Scientist: The target is FecE, the Fe(3+) dicitrate transport ATP-binding protein from Bacillota.

Target sequence: MAVVAQHNYYNFDFTVEQVVLMGRTPHKKLMERNYAEDYALAQKALETVGMEAMKDRNFSTLSGGEQQRVILARALTQNTQCLILDEPTNHLDIKYQLQLMSIVKKLNLTVVSAIHDLNIAAMYCDEIYVMKDGRIIRSGPPESVLTPAFIREVYEIQAEVIKDAKSGFLHVLYQPEF

Starting minibinder: GRIIAVIFLDEDSDDLAEIEAPEPISVWISARDLRRGLVLVRTPDDDHVVLRLPAGVPHRFRSRDEVRAALRRR

In silico complex, binder last:
């Protein structure tokens, strides 16, 4: 099981490759050096998130979206079948949000992700669990969870929900009152 | 693989919910525990493992009450 926290901080002296290799440390004995296998997994993980060209760069010089992809790569080196993400798109601009979720979708892993953005959940997720007061008040595919009635009841806003015939994506259209 | 979204309407709740993953794995999370880097995973053998970031140490439990007690201590 691999977990990616919403906000990570690192020593600014680490390269991208060094940050990714930290995913291998939990499987190592004290004072154990990195092996060729660890570097191969790190390289593959970086290629998966599109950051291989940046491996020697200082992690702190990356944009937030690039840093988030490197953190995802670190989680991938743990070679697990389930990935837990804590608001992985929070504080990213829309370009990086969509890039990150597209990468996650292509991983073909079981992913459990805390998400605030209804449109990210609608577009990229297969199932949604809505939690209130420690209870699941609704769950299921996005189409069955994200309805205008539910959104009005829970968020106290009006919305339309449409499925784009071209892309197949489900979209939530907020209807503000002026 | 399946992507499961969890939307927390009360962001600071410590109440646990069980998320049934597509495989025989259950994931138990709360918004508060996830921000602490704590997640519980139930295995197919009905064993429970608590994950702690960045260096989780597995611990096995046999009931939901034991899980809640362990997470409150951490």
């Amino acid at each position: 099981m691999a977990v990616v926290a919403q906000h990570n901080y690192y020593n600014f002296d680490f390269t991208v490759e060094q940050v990714v290799l930290m995913g291998r440390t939990p499987h190592k004995k004290l004072m154990e050096r990195n092996y060729a296998e660890d570097y191969a997994l790190a390289q593959k993980a970086l290629e998966t998130v599109g950051m291989e060209a940046m491996k020697d760069r200082n992690f702190s010089t990356l944009s937030g979206g690039e840093q988030q992809r490197v953190i995802l790569a670190r989680a991938l080196t743990q070679n697990t079948q389930c990935l837990i993400l804590d608001e992985p798109t929070n504080h990213l601009d829309i370009k990086y949000q969509l890039q990150l979720m597209s990468i996650v979708k292509k991983l073909n892993l079981t992913v459990v992700s805390a998400i605030h953005d209804l449109n990210i959940a609608a577009m990229y997720c297969d199932e949604i669990y809505v939690m209130k007061d420690g209870r699941i008040i609704r769950s299921g595919p996005p189409e069955s969870v994200l309805t205008p009635a539910f959104i009005r009841e829970v968020y106290e806003i009006q919305a339309e929900v449409i499925k784009d015939a071209k892309s197949g994506f489900l979209h939530v259209l907020y209807q503000p009152e002026f | 693989g399946r992507i499961i979204a969890v939307i927390f309407l009360d962001e600071d709740s410590d109440d646990l919910a069980e998320i049934e993953a597509p495989e025989p794995i259950s994931v138990w999370i709360s918004a508060r525990d996830l921000r602490r880097g704590l997640v519980l995973v139930r295995t197919p053998d009905d064993d429970h493992v608590v994950l702690r970031l960045p260096a989780g140490v597995p611990h096995r439990f046999r009931s939901r009450d034991e899980v809640r007690a362990a997470l409150r201590r951490r």

Colleague: Every structure and effect here comes from comparing computed models, not from measurement.

Scientist: What does p.Asp10Arg do in the binder?

Colleague: Computed binding stays about the same. This loop aspartate sits near the target's negative Asp133, and arginine replaces that like-charge pairing with a salt bridge. The better charge match brings no clear gain, so the starting design remains the current lead.

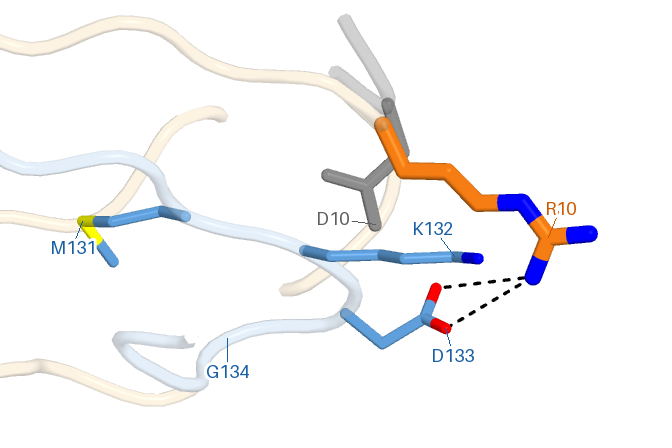
Binder p.Asp10Arg, old side chain gray and new orange, with target Met131, Lys132, Asp133 and Gly134 in blue. Each close-up shows one of several predicted models, with close polar atoms joined by dashes; the description keeps to bonds found in a majority of the models.

Scientist: What about p.Ile4Met/p.Glu11Asn/p.Leu53Val?

Colleague: The calculation has no real preference, and the lead stays. In the binder's first strand, Met4 keeps the backbone hydrogen bonds to target Val111 and Ser113 while trading contact with Val112 for Glu127. Binder Asn11 lets go of target His116, and the shorter Val53 loses target Val3, suggesting that neither contact is essential.

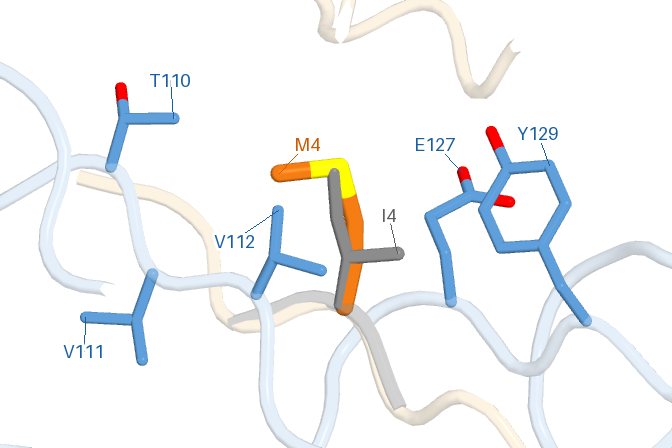
Binder p.Ile4Met beside target Val111, Val112, Glu127 and Tyr129.

Scientist: And p.Glu11Arg/p.Val27Lys/p.Leu53Asn?

Colleague: Predicted binding is essentially unchanged, so these are not kept. Binder Arg11 retains the hydrogen bond to target His116 and adds a salt bridge to Glu87. However, the binder shifts, and hydrophobic contacts with target Met1, Val3 and Ile84 disappear. Gains and losses may cancel.

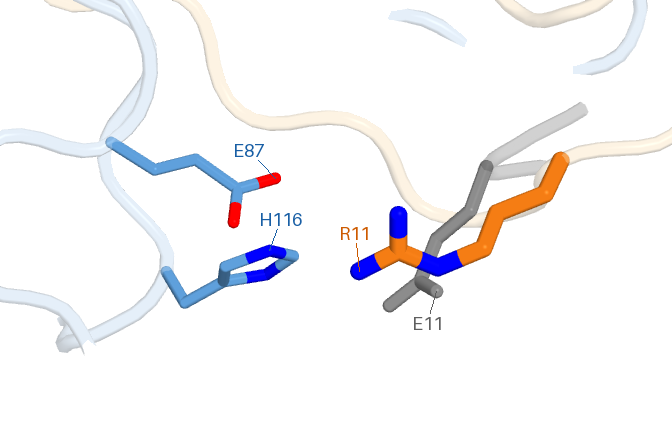
Binder p.Glu11Arg with target Glu87 and His116.

Scientist: How does p.Ile4Leu/p.Ala17Met/p.Glu23Arg fare?

Colleague: It comes out level in the calculation and is set aside. Binder Leu4 preserves the backbone pairing, as methionine does, so this position seems to accept several hydrophobic shapes. On the second strand, Met17 reaches target Gly134 and Arg135 instead of Ile136. Binder position 23 has no lasting contact either way.

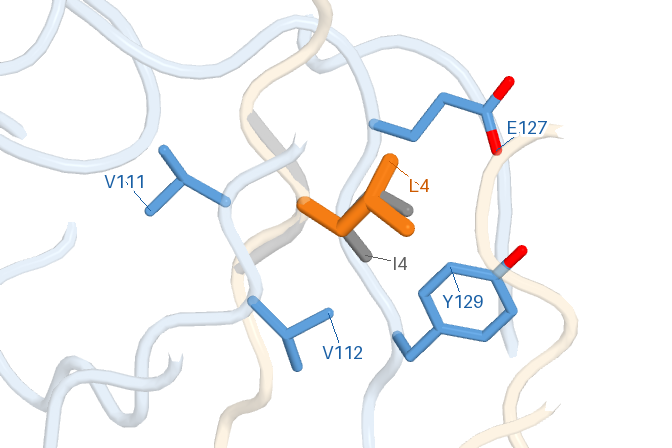
Binder p.Ile4Leu among target Val111, Val112, Glu127 and Tyr129.

Scientist: What does p.Ile3Met do alone?

Colleague: Computed binding holds steady, and isoleucine stays. Both side chains lie against target Val104, Lys105, Val111 and Cys125, with the same backbone bonds. The longer methionine also reaches target Tyr124, without evident benefit.

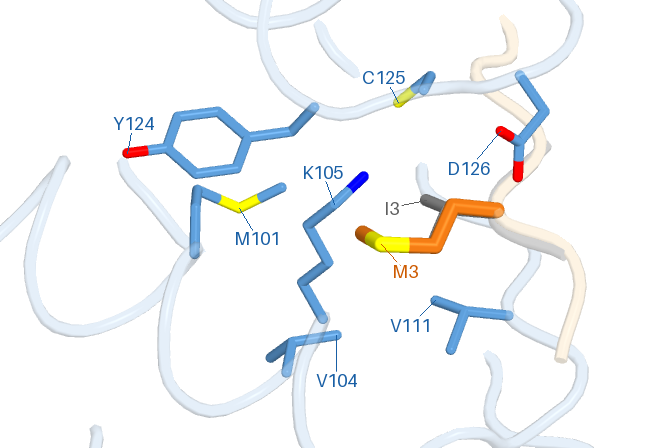
Binder p.Ile3Met near target Val104, Lys105, Val111, Tyr124 and Cys125.

Scientist: What happens with p.Asp15Glu/p.Pro54Asp/p.Ala55Asp?

Colleague: This candidate is predicted to improve binding and becomes the current lead. All three changes lie in binder loops. The longer Glu15 touches target Asp133 as well as Gly134, Asp54 gains contact with target His7, and Asp55 brushes target Pro26 and Gln78. Broader loop contact may help, but no single change can take the credit.

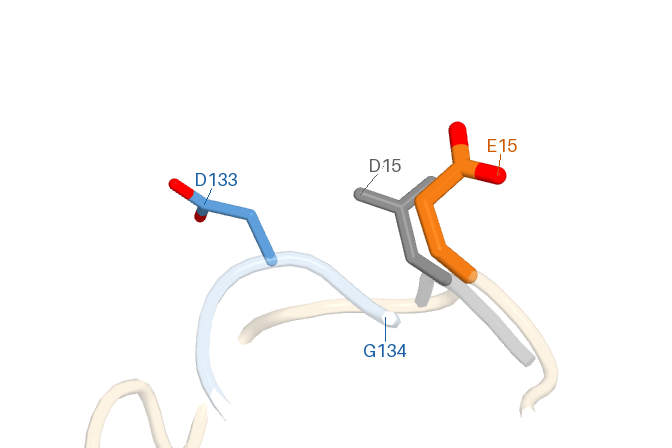
Binder p.Asp15Glu beside target Asp133 and Gly134.

Scientist: On that background, what about p.Leu9Phe/p.Glu15His/p.Leu34Lys?

Colleague: Computed binding goes down, so the lead stands. Just past the binder's first strand, Phe9 meets the same target residues as leucine: Val130, Lys132, Val154 and Tyr155. Binder His15 loses target Asp133, and Lys34, in the first helix, loses target Asp86 despite its complementary charge. Those losses are plausible causes, though neither is isolated.

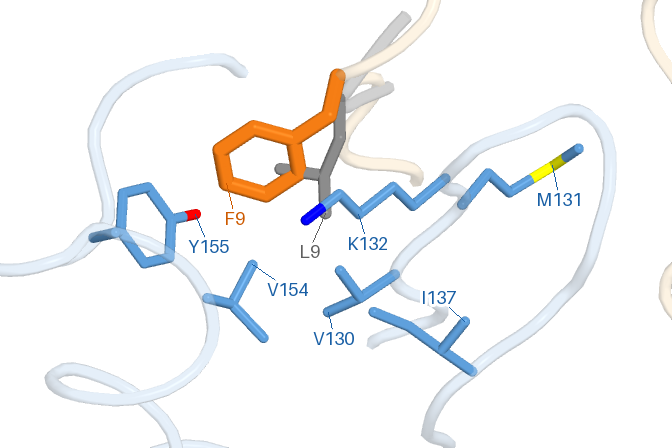
Binder p.Leu9Phe with target Val130, Lys132, Val154 and Tyr155.

Scientist: And p.Arg2Asp/p.Ile7Pro?

Colleague: The calculation disfavors the pair, and it is dropped. Binder Arg2 forms a salt bridge with target Glu127; aspartate forfeits it, loses backbone pairing with target Leu109, and puts negative charge near target Asp126. Proline has no amide hydrogen to donate, and position 7 loses its backbone bond to target Tyr129. Neighboring binder Val6 also unpairs from target Ile115. Both changes probably weaken the strand's hold.

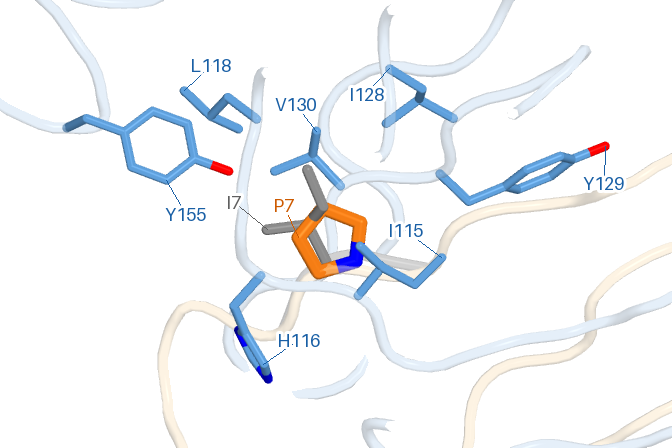
Binder p.Ile7Pro near target Ile115, Ile128, Tyr129 and Val130.

Scientist: What comes of p.Ile7Val/p.Ile29Phe/p.Gly56Trp?

Colleague: It is predicted to impair binding and is not adopted. The smaller Val7 exchanges target Ile128 and Val130 for Leu118, and binder Phe8 loses target Ala114. Binder Phe29 only grazes the target. Trp56, in a binder loop, gains target Ile71, Ala75, Gln78 and Leu83, but that added surface may not offset poorer packing along the first strand.

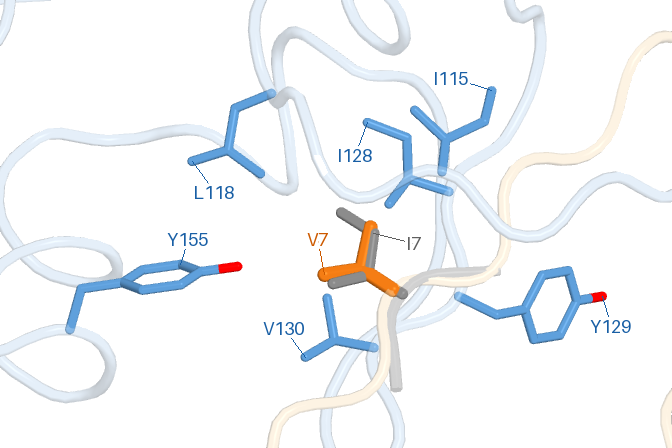
Binder p.Ile7Val among target Leu118, Ile128 and Val130.

Scientist: How about p.Pro24Gly/p.His59Glu/p.Ala70Glu?

Colleague: Computed binding goes up, making this the current lead. These binder positions, in a loop, the sixth strand and the second helix, have no persistent contact with the target before or after. The contacts do not explain the gain.

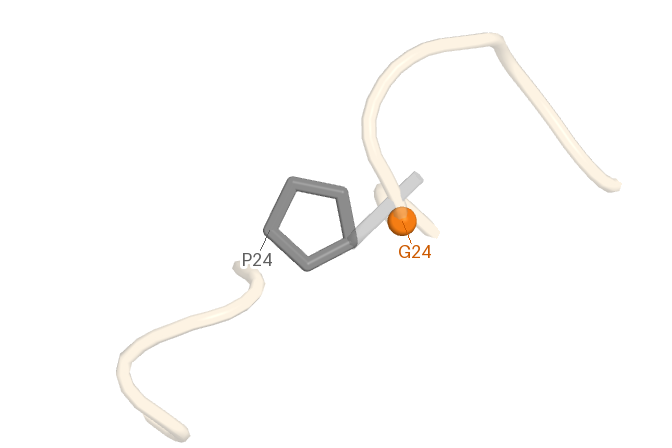
Binder p.Pro24Gly, with no target residue near enough to draw.

Scientist: What does p.Ala17Gly do?

Colleague: It is favored by the calculation and carried forward. Binder Ala17 rests against target Met131 and Ile136, whereas glycine only skims Met131 and Gly134. Binder Ile19 now reaches target Met131 and binder Asp10 meets target Lys132, though other nearby contacts lapse. Removing the methyl group may let the second strand settle differently.

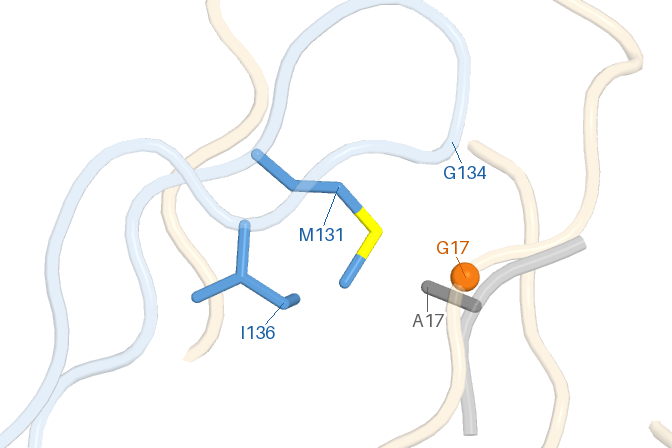
Binder p.Ala17Gly beside target Met131, Gly134 and Ile136.

Scientist: And p.Glu20Pro/p.Leu34Ala/p.Gly37Glu?

Colleague: Predicted binding falls, so the lead is unchanged. Binder Pro20 still touches target Tyr129 but loses the backbone hydrogen bond to it. Binder Ala34 hardly reaches target Asp86, which leucine contacts, and Glu37 brings a negative charge near that same aspartate. Any of these could contribute.

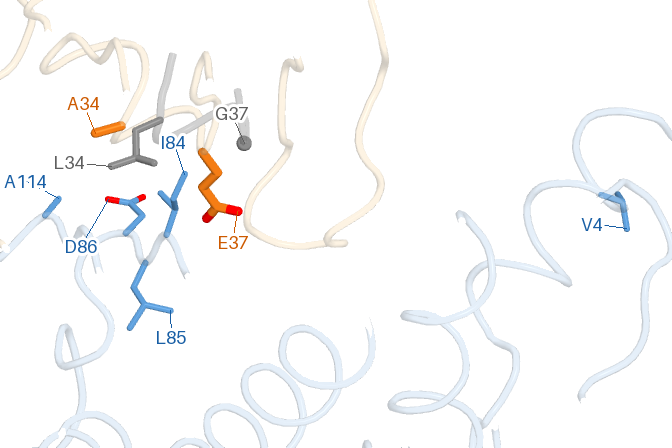
Binder p.Leu34Ala/p.Gly37Glu with target Val4, Ile84 and Asp86.

Scientist: What is the effect of p.Phe8Trp/p.Gly56Tyr?

Colleague: The pair is predicted to impair binding and is left behind. Trp8, in the binder's first strand, keeps target Met131 but loses Ala114, and binder Ile19 loses Met131. Binder Tyr56 merely brushes target Pro26. The larger ring at position 8 may fit poorly, although both candidates with an aromatic residue at 56 are disfavored, so that change could matter too.

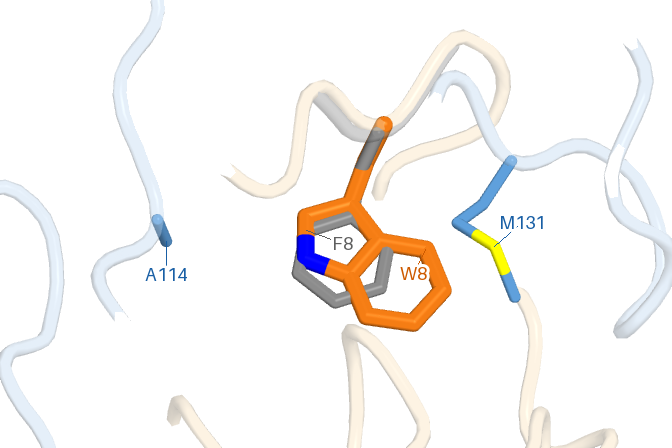
Binder p.Phe8Trp with target Ala114 and Met131.

Scientist: What about p.Glu20Trp/p.Val57Ile?

Colleague: There is little difference in computed binding, and neither is kept. Unlike proline, Trp20 preserves the backbone bond to target Tyr129, while Ile57 in the binder loop touches target Pro26 just as valine does. The extra bulk finds no new partner.

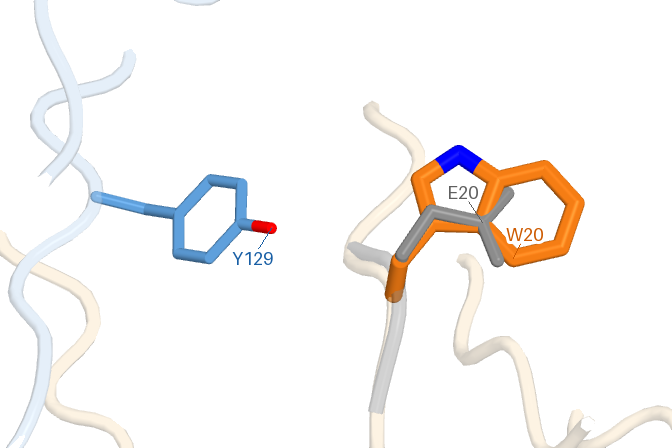
Binder p.Glu20Trp beside target Tyr129.

Scientist: How does p.Ser13Ala/p.Val41Leu/p.Arg52His compare?

Colleague: The prediction puts it about even with the current lead, which stays. Binder Ala13 remains at the fringe of target Asp133, Leu41 swaps target Ala2 for glancing contact with Met1 and Ile84, and His52 loses target Val4. These peripheral contacts appear to matter little here.

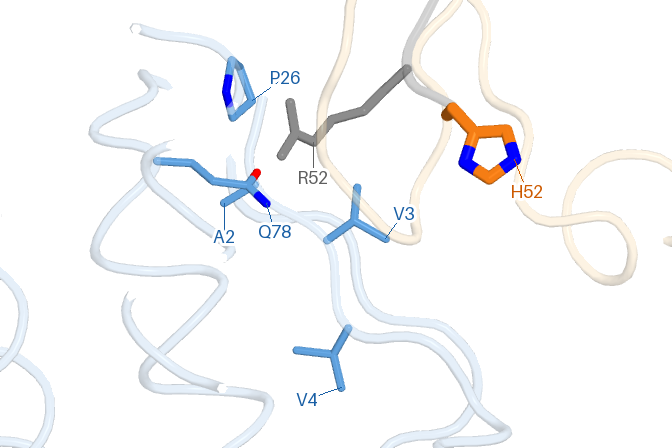
Binder p.Arg52His near target Ala2, Val3, Val4, Pro26 and Gln78.

Scientist: And p.Ala5Leu/p.Ile7Tyr/p.Asp10Lys?

Colleague: Computed binding goes down sharply, and the candidate is discarded. Binder Leu5 adds contact with target Ala114 and Ile115, while Tyr7 leaves target Ile128 and Val130 for Val154 and Tyr155. Between them, binder Val6 loses its backbone pairing with target Ile115. Lys10 forms a salt bridge to target Asp133, as arginine does with no clear effect, so crowding at binder positions 5 and 7 is the likelier cause.

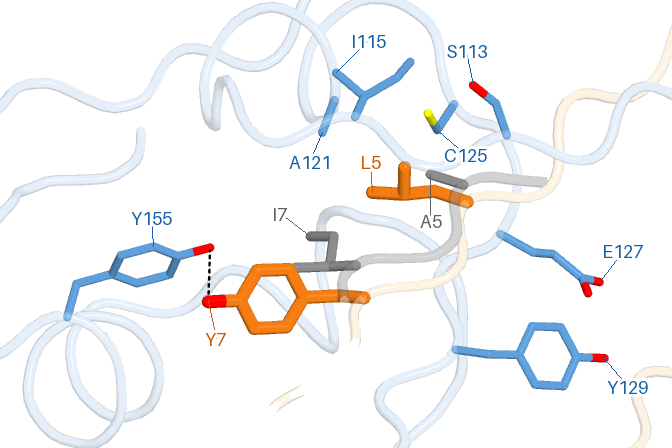
Binder p.Ala5Leu/p.Ile7Tyr among target Ile115, Cys125, Tyr129 and Tyr155.

Scientist: What happens with p.Leu40Ala/p.Leu53Glu?

Colleague: The calculation favors it, and it becomes the current lead. In the preceding lead, Leu53 on the binder's fifth strand has no stable target partner; glutamate forms a salt bridge with target Arg74. That pairing may explain the gain, although binder Ala40, which makes no lasting target contact, could act indirectly.

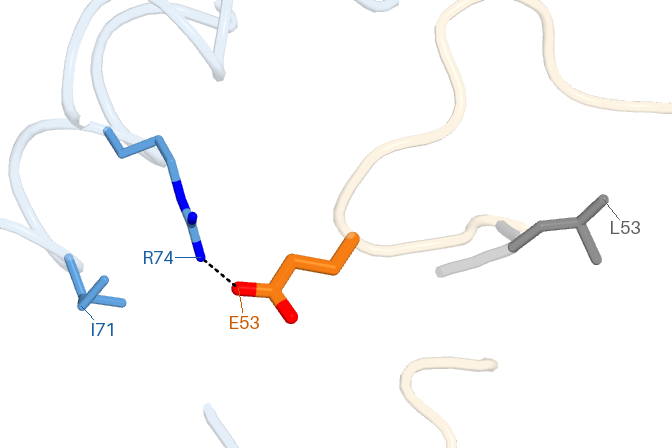
Binder p.Leu53Glu near target Ile71 and Arg74, with the old binder overlaid on the new pose.

Scientist: What about p.Glu20Arg/p.Val39Ala/p.Arg64Ile?

Colleague: Binding is predicted to improve, and all three are kept. Their own contacts hardly explain it: binder Arg20 grazes target Tyr129, Ala39 retains target Ile84, and Ile64 has no target partner. Elsewhere, binder Ala5 gains target Ile115 and Phe8 gains a backbone hydrogen bond to target His116, while Ile7 loses target Val130. The first strand may be seated better overall.

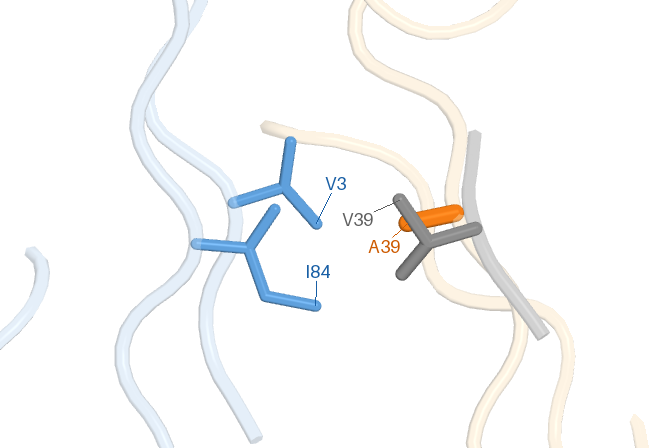
Binder p.Val39Ala with target Val3 and Ile84.

Scientist: Which design is best overall?

Colleague: That last candidate, whose predicted binding is far better than the starting design's and whose interface is modelled with confidence. It carries p.Asp15Glu/p.Ala17Gly/p.Glu20Arg/p.Pro24Gly/p.Val39Ala/p.Leu40Ala/p.Leu53Glu/p.Pro54Asp/p.Ala55Asp/p.His59Glu/p.Arg64Ile/p.Ala70Glu.

Final sequence: GRIIAVIFLDEDSDELGEIRAPEGISVWISARDLRRGLAAVRTPDDDHVVLREDDGVPERFRSIDEVRAELRRR

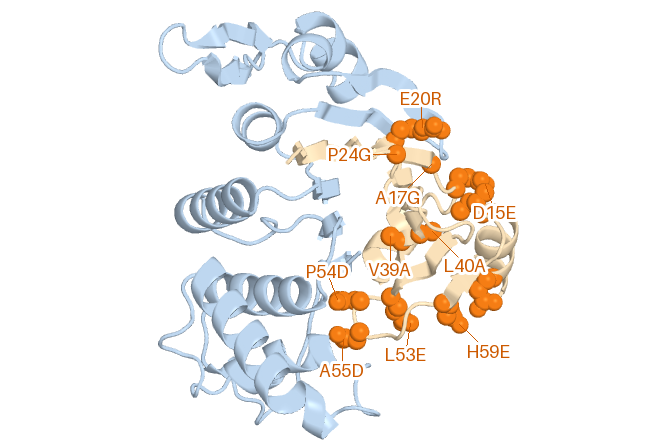
The final complex, target pale blue and binder pale orange, with side chains that differ from the start as orange spheres.

Scientist: So what does this target want from a binder?

Colleague: The predictions favor a strand, binder residues 2 to 8 followed by Leu9, whose backbone pairs with target Leu109 to Ile115 on one side and Asp126 to Met131 on the other. On the binder, they favor positive Arg2 beside target Glu127, hydrophobic residues at 3 and 4 with some freedom of shape, small Ala5, and then Val6, Ile7, Phe8 and Leu9 against largely nonpolar surface. Every candidate replacing Ile7 is disfavored, though each carries other changes, and Val6 is never varied.

Around that strand, the calculation prefers glycine to alanine at binder position 17, and possibly leucine at 34. Acidic side chains near target Arg74 also appear useful: binder Glu53 makes that salt bridge when introduced, while Asp54 makes it in the final model.

The predictions argue against proline where the backbone must hydrogen-bond, negative charge at binder position 2, and extra bulk at 5, 7, 8 or 56, although these lessons come from combined changes. Added contacts or salt bridges do not reliably raise computed binding, especially when the first strand loses its fit.